Student: The target is a phage tail assembly protein from Thermodesulfobacteriota: MRTVDIELKYPVTVDGHEYKKLSMRAPKVRDQIVAQKASGKEEMELTLFANLCEITPDVLEELELADYSQLHSAYHDFLS

The starting minibinder is: HNKKKGKKTKKEERKERKEELMAFIEDWAYKTAKLAGPNKKEALKIADKIVEALKKDDIEKAEELAEELIEVADNPYPEGEFLMELLFSELKAQ

Here is the predicted structure of the unmutated complex.
């Protein structure tokens, strides 16, 4: 399974667990299908990335935009 | 002497944050344009205009162009639209 590691510039703590790095798996068509059932672009993106990184959306909601942008860059690199 | 770095004013921190946000928007714009398929050439021109507007500090124009980019790209990166909204919202707050 293809994965990429994303080192967080600003580690976050959610429910007592510190996250310094996320690991995103390569997206499949099924991941897009599942995410598109969401009721808007916010929920769709958060659901997609939470599933690809195997975390809860709460972790993503606590990220600095710099780190959230890194997740998008990693996702985009899988599509290239 | 162990001076590790100088102090930054809040004004300097906001300027650095603003420049960082603009760089993220630039990256988003070109990545979106690269996925535009048959409309790629037009989308790349719009991405160029976004960067130009940002350099002139015309944030409203840059946001209008970003919306146009999404339309021209014909939804090639739908999971980037929330990121775009977040980036512009934060940039306007600077």
């Amino acid at each position: 399974m293809r994965t990429v590691d994303i080192e967080l510039k600003y580690p976050v703590t959610v429910d007592g667990h510190e996250y310094k790095k996320l690991s995103m798996r390569a997206p499949k068509v099924r991941d897009q299908i599942v995410a598109q059932k969401a009721s808007g672009k916010e929920e769709m993106e958060l659901t997609l990335f939470a599933n690809l990184c195997e975390i809860t959306p709460d972790v993503l909601e606590e990220l600095e935009l710099a780190d959230y942008s890194q997740l998008h860059s990693a996702y985009h690199d899988f599509l290239s | 002497h162990n001076k590790k770095k100088g102090k930054k004013t809040k004004k300097e921190e906001r300027k650095e944050r603003k420049e960082e946000l603009m760089a993220f928007i630039e990256d988003w714009a070109y990545k979106t344009a690269k996925l535009a398929g048959p409309n790629k050439k037009e989308a790349l021109k719009i991405a160029d205009k976004i960067v130009e507007a940002l350099k002139k500090d015309d944030i409203e124009k840059a946001e209008e162009l970003a919306e146009e980019l999404i339309e021209v790209a014909d939804n090639p990166y739908p999971e980037g639209e929330f990121l775009m909204e977040l980036l512009f919202s934060e940039l306007k707050a600077q």

Tutor: All structures and binding effects here are computed, not measured.

Student: The first design makes R17I and E79I. On the binder's first helix, Arg17 has no steady contact, while loop residue Glu79 hydrogen-bonds to target Gln32 and Tyr75. Is it predicted to bind more tightly than the start?

Tutor: No, about as tightly, so the start remains the current lead. Ile17 stays unengaged, and Ile79 meets target Met44, Glu45, Leu48, Phe49 and Tyr75. The greasy contacts may offset the lost hydrogen bonds.

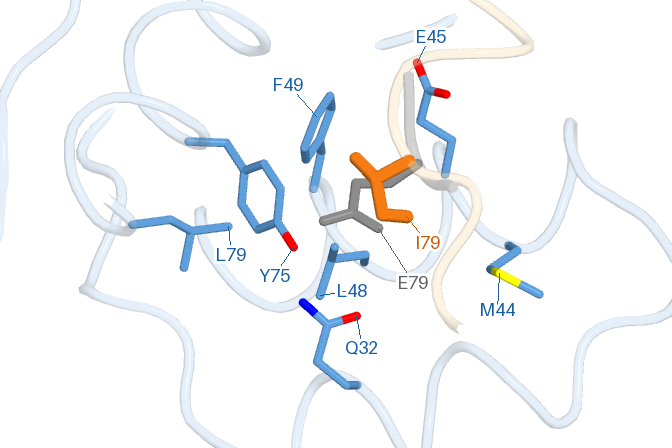
E79I near target Gln32, Leu48 and Tyr75, with the old side chain gray, the new one orange and target residues blue. In every panel, a dashed line is a polar contact in that particular model; the description keeps to bonds found in a majority of the models.

Student: In the binder's first helix, Lys31 forms a salt bridge with target Asp77, and Leu35 rests against target His76 and Leu79. True or false: K31D with L35M strengthens predicted binding.

Tutor: False; it weakens, and no reliable pose emerges. Aspartate might repel target Asp77, though the methionine could also contribute.

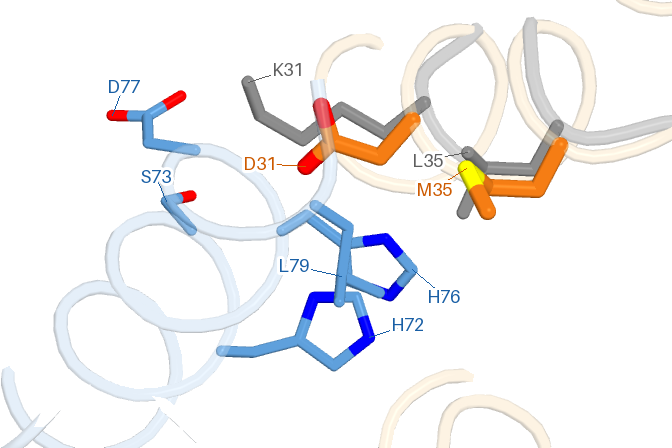
K31D and L35M near target His76, Asp77 and Leu79.

Student: Leu86, in the binder's fourth helix, touches target Leu65 and Tyr68. How does L86M fare in the predictions?

Tutor: About equally, so the lead stands. Methionine keeps both partners, suggesting that either hydrophobic side chain fits.

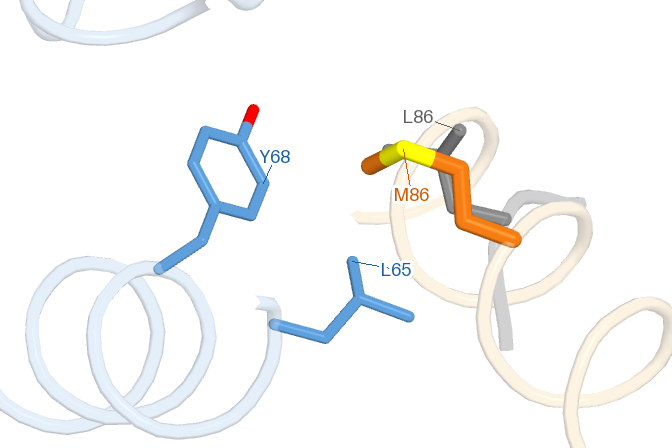
L86M beside target Leu65 and Tyr68.

Student: Next come M22E, Y77F, P78L and L86M again. Binder Met22 has no steady partner, while in the loop Tyr77 grazes target Tyr75 and Pro78 touches target Met44. Is tighter binding expected?

Tutor: Yes, and this becomes the current lead. Phe77 lies against target Gln32, its backbone hydrogen-bonding to target Tyr75. Leu78 makes only glancing contact, Glu22 none, and Met86 keeps its partners. Binder Glu79 now sits near the like-charged target Glu45. The loop may be better seated overall, but no single edit earns the credit.

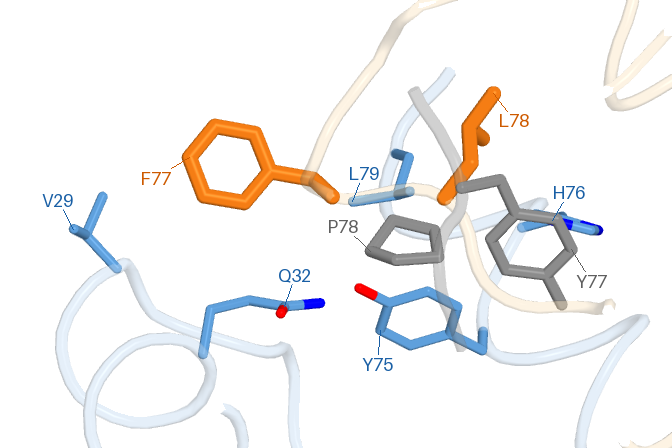
Y77F and P78L near target Gln32, Tyr75 and His76, with the old binder laid onto the new pose.

Student: Binder Trp28 and Leu78 brush target His76, Lys31 pairs with target Asp77, and Glu79 touches target Glu45, Leu48 and Tyr75. True or false: W28H, K31L, L78V and E79Y together improve modelled binding.

Tutor: False; it gets weaker. His28 reaches target His72, Val78 touches target His76, and Tyr79 hydrogen-bonds to target Gln32. But Leu31 gives up the salt bridge and a hydrogen bond to target Ser73, which may outweigh those gains.

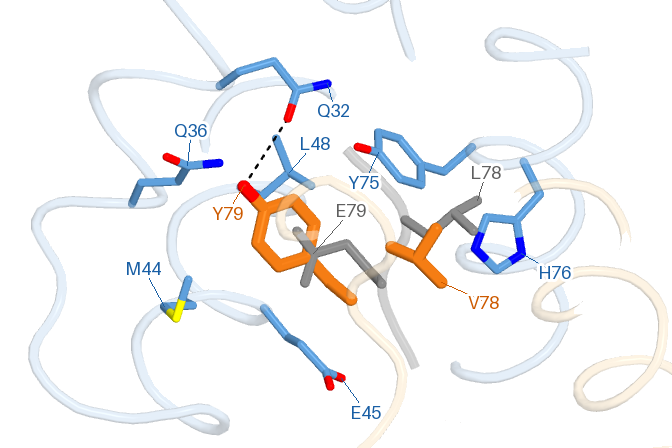
E79Y and L78V near target Gln32, Tyr75 and His76.

Student: How does the model rate W28L, T32L, P76Q and L83Y? Binder Trp28, Thr32 and Pro76 only skim the target, while Leu83, in the fourth helix, nestles against target Tyr68, Ser69 and His72.

Tutor: Far worse than the current lead, with no dependable placement. Tyrosine may be too large for Leu83's site, though three other edits cloud that reading.

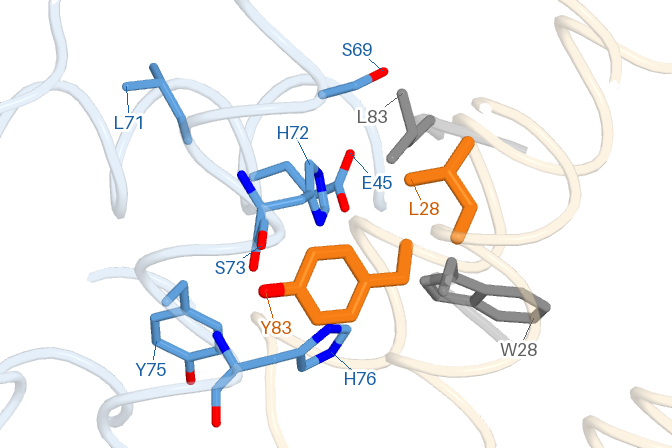
L83Y and W28L near target Ser69 and His72, with the variant laid onto the earlier pose.

Student: Now F77I, E81I, L83P and L87D. Besides Phe77 and Leu83, these replace binder Glu81, which pairs with target Lys41, and Leu87, which touches target Leu65. Is predicted binding tighter?

Tutor: No, far weaker, and the complex is unresolved. Proline could distort the fourth helix, Ile81 cannot form a salt bridge, and Asp87 would put charge beside a hydrophobic partner. Any might matter.

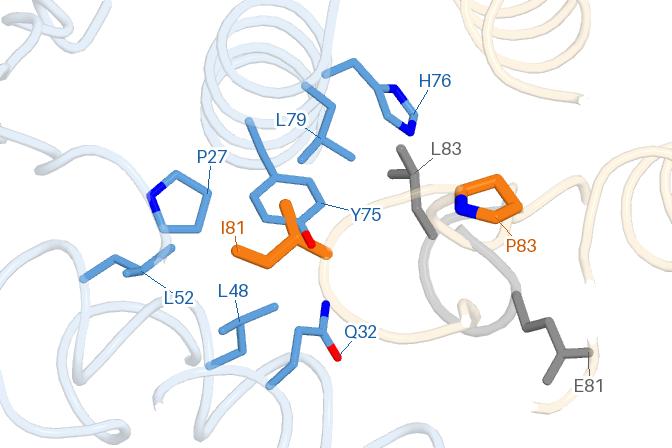
E81I and L83P with target Gln32, Leu48 and Tyr75, the variant laid onto the earlier pose.

Student: Binder Phe24 covers target Ala66 and Ser69, Asp27 grazes target Ser73, and Glu90 touches target Leu65. True or false: F24I, D27E, L83I and E90D strengthen computed binding.

Tutor: False; it weakens, with no trustworthy pose. Isoleucine branches closer to the backbone than leucine, so it may fit poorly at binder position 83, but this design cannot isolate that.

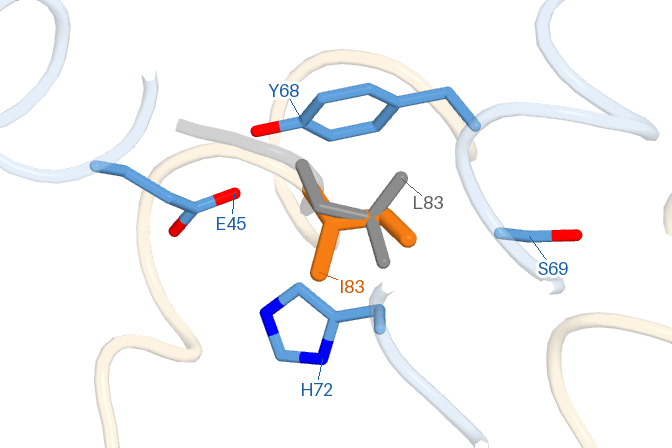
L83I among target Tyr68, Ser69 and His72.

Student: What is the forecast for E79R with L87A? Binder Glu79 sits near target Glu45, and Leu87 against target Leu65.

Tutor: Far worse, without a credible binding arrangement. Arginine might seem to complement the target's glutamate, but its long, charged side chain may not suit the hydrophobic surroundings. Alanine also offers less packing surface.

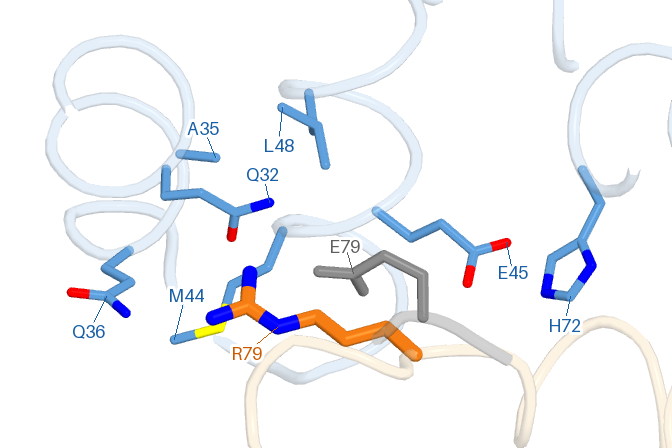
E79R near target Met44, Glu45 and Leu48.

Student: Binder Phe77 leans on target Gln32, and Phe82, early in the fourth helix, on target Glu42, Glu45, Leu46 and Tyr68. Should F77T with F82R bind more tightly?

Tutor: No, it is predicted to be far weaker, and its position is uncertain. Losing two aromatic rings probably removes packing that the nearby acids cannot repay by attracting arginine.

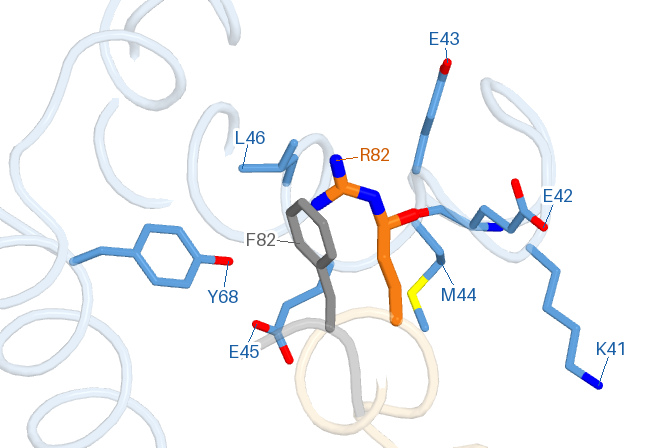
F82R near target Glu42, Glu45 and Tyr68.

Student: True or false: R17Y with F24I improves predicted binding. Binder Arg17 still lacks a partner, and Phe24 contacts target Ala66 and Ser69.

Tutor: True, and both edits enter the current lead. Ile24 keeps those partners, while Tyr17 just reaches target Leu65. Such similar contacts don't explain the gain, but F24I is evidently tolerable here, despite appearing in a weaker design earlier.

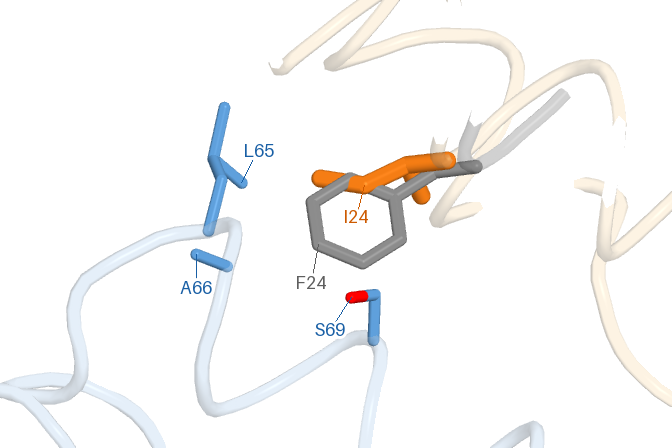
F24I beside target Leu65, Ala66 and Ser69.

Student: Binder Thr32, in the first helix, brushes target His76, and Leu87 rests on target Leu65. How does T32I with L87V compare in the model?

Tutor: It fares far better and becomes the current lead. Ile32 packs against target His76, while Val87 mostly withdraws from target Leu65. Binder Lys31 adds a hydrogen bond to target Ser73's backbone, and binder Glu20 meets target Ala66. The first helix may sit more snugly, though the edits' shares are unknown.

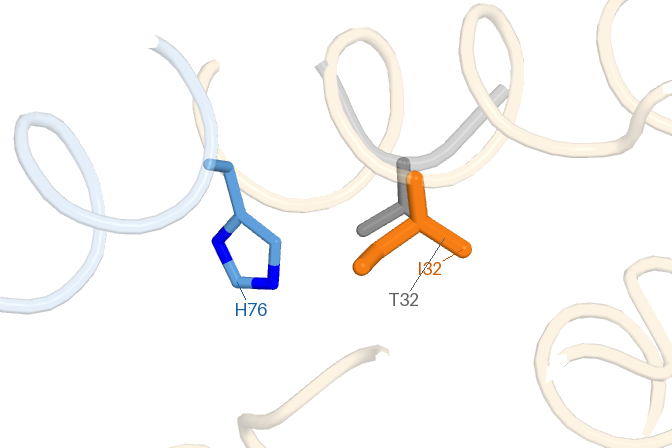
T32I beside target His76.

Student: Binder Ile24 now touches just target Ser69. Does I24M give tighter predicted binding?

Tutor: No, far weaker, even though methionine also reaches target Leu65 and Ala66. The binder's loop shifts, and Phe77 loses its backbone hydrogen bond to target Tyr75. Perhaps the longer side chain disturbs the overall fit; extra local contacts need not help.

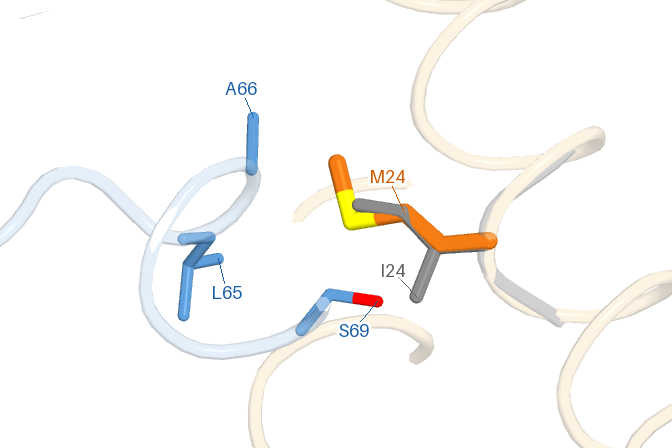
I24M near target Leu65, Ala66 and Ser69.

Student: Binder Glu79 touches target Leu48 and Tyr75, close to target Glu45. True or false: E79Q strengthens modelled binding.

Tutor: True, making it the current lead. Gln79 retains that packing and a backbone hydrogen bond to target His76, and adds target Met44. Removing the repulsion while keeping nearly the same shape probably helps. The earlier isoleucine was uncharged too, but its tie came with another edit, before this repulsion appeared.

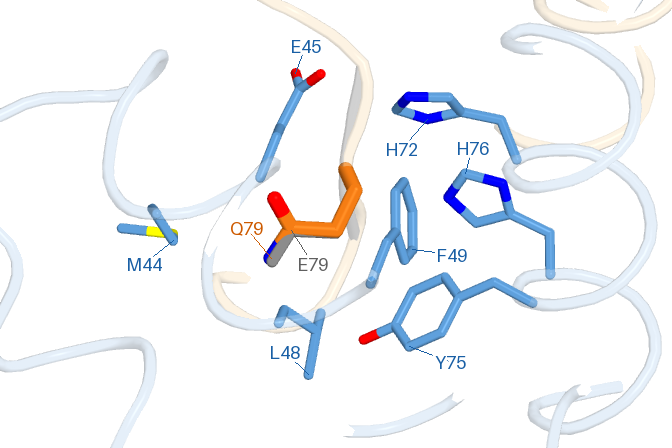
E79Q among target Met44, Glu45, Leu48 and Tyr75.

Student: What is predicted for F77Y, L78I, E81K and E85W? Binder Phe77 contacts target Gln32 and Tyr75, Leu78 skims target His76, Glu81 pairs with target Lys41, and Glu85 has no steady partner.

Tutor: It fares worse. Tyr77 preserves the contacts, Ile78 rests on target His76, and Trp85 finds nothing. Lys81 turns the salt bridge with target Lys41 into a meeting of like charges, the most obvious suspect.

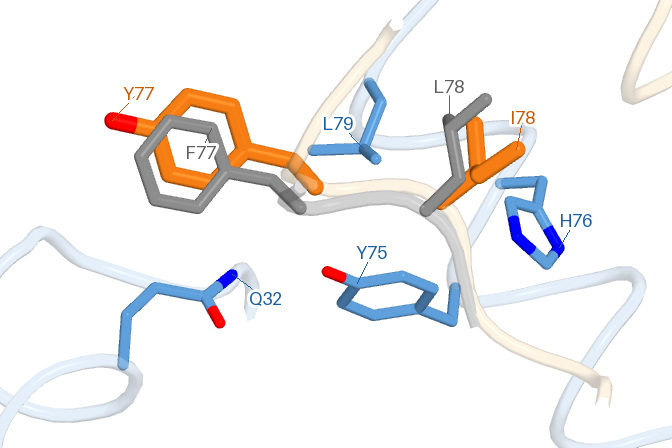
F77Y and L78I near target Gln32, Tyr75 and His76.

Student: Take L21W with F77L. Binder Leu21, in the first helix, grazes target Leu65, and Phe77 still lies against target Gln32. Is binding expected to tighten?

Tutor: No, it weakens greatly. Trp21 packs against target Leu65 and Leu77 against target Gln32 and Leu79, but the backbone hydrogen bonds to target Tyr75 and Gln36 disappear. Either the added bulk or the missing ring could unsettle the loop.

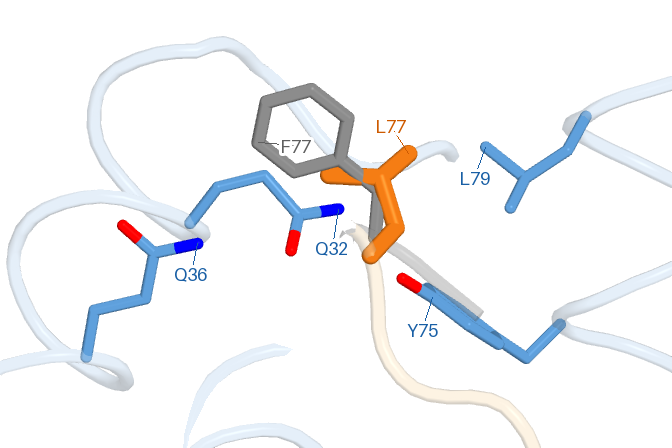
F77L near target Gln32, Gln36, Tyr75 and Leu79.

Student: Binder Ile24 meets target Ser69, and Phe82 lies along target Glu42 and Glu45. True or false: I24Q with F82K improves computed binding.

Tutor: False; it is far weaker. Gln24 gains a hydrogen bond to target Ser69, but Lys82 hardly reaches either glutamate, and binder Glu81 loses its backbone bond to target Glu45. As with arginine earlier, positive charge seems a poor substitute for the ring, though neither was tested alone.

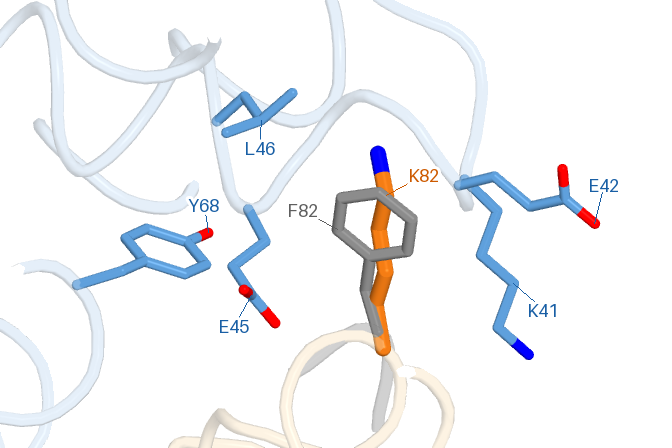
F82K near target Glu42, Glu45 and Tyr68.

Student: Binder Pro76 makes a backbone hydrogen bond to target Gln36. Leu83 makes one to target Glu45, besides touching target Tyr68, Ser69 and His72. How does P76E with L83V fare computationally?

Tutor: Far worse, with no convincing pose. Valine may underfill the site, and removing proline may loosen the loop.

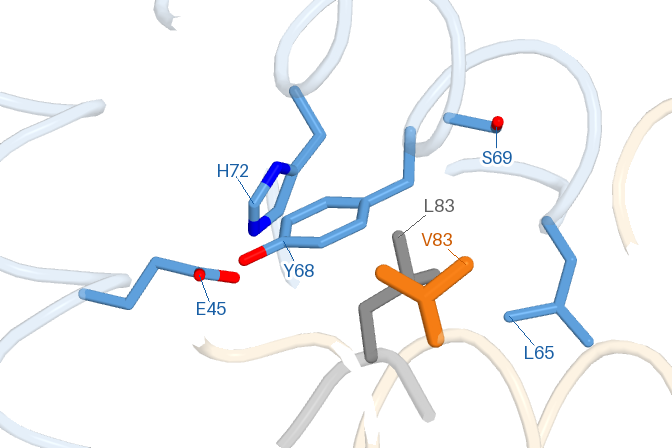
L83V near target Glu45, Tyr68, Ser69 and His72.

Student: Consider D27K, L35V, F77Y and Q79W. Binder Asp27 hydrogen-bonds to target Ser73, Leu35 touches target His76, Leu79 and Ser80, and Phe77 and Gln79 hold the loop against target Tyr75. Is the prediction tighter binding?

Tutor: No, far weaker, and the binder cannot be reliably placed. Tryptophan may crowd the loop, valine shortens a hydrophobic contact, and lysine cannot accept a hydrogen bond as aspartate can. The causes are inseparable here.

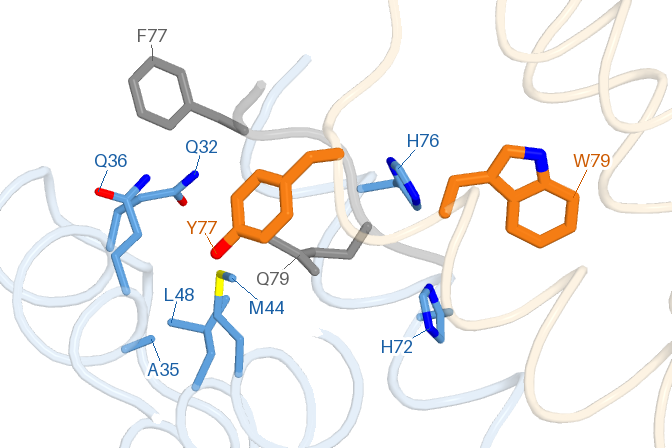
Q79W and F77Y near target Gln32, Met44, Leu48 and His76.

Student: Which design is best overall?

Tutor: The one completed by E79Q, which also carries R17Y, M22E, F24I, T32I, Y77F, P78L, L86M and L87V. It has a confidently modelled interface and is predicted to bind far better than the start.

Its sequence is: HNKKKGKKTKKEERKEYKEELEAIIEDWAYKIAKLAGPNKKEALKIADKIVEALKKDDIEKAEELAEELIEVADNPFLQGEFLMEMVFSELKAQ

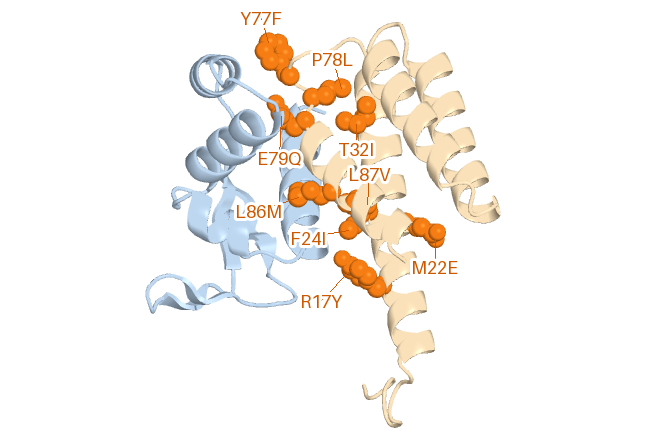
The final complex, with the target pale blue, the binder pale orange and side chains that differ from the start as orange spheres.

Student: So what does this target want from a binder?

Tutor: The predictions favor three cooperating regions. On the binder's first helix, they favor Ile24 against target Ser69, hydrophobic Ile32 and Leu35 against target His76, and Lys31 paired with target Asp77.

In the binder's loop, they favor Phe77 against target Gln32 and neutral Gln79 near target Glu45 and Leu48, with backbone hydrogen bonds to target Gln36, Tyr75 and His76.

On the fourth helix, whose opening backbone groups hydrogen-bond to target Glu45, they favor acidic Glu81 facing target Lys41, aromatic Phe82, Leu83 against target Tyr68, Ser69 and His72, and leucine or methionine at 86 beside target Leu65.

They argue against methionine at binder position 24, like charges facing each other, positive charge at 82, and replacing Lys31, Phe77 or Leu83. Apart from I24M and E79Q, those warnings rest on combined edits, so they are less certain.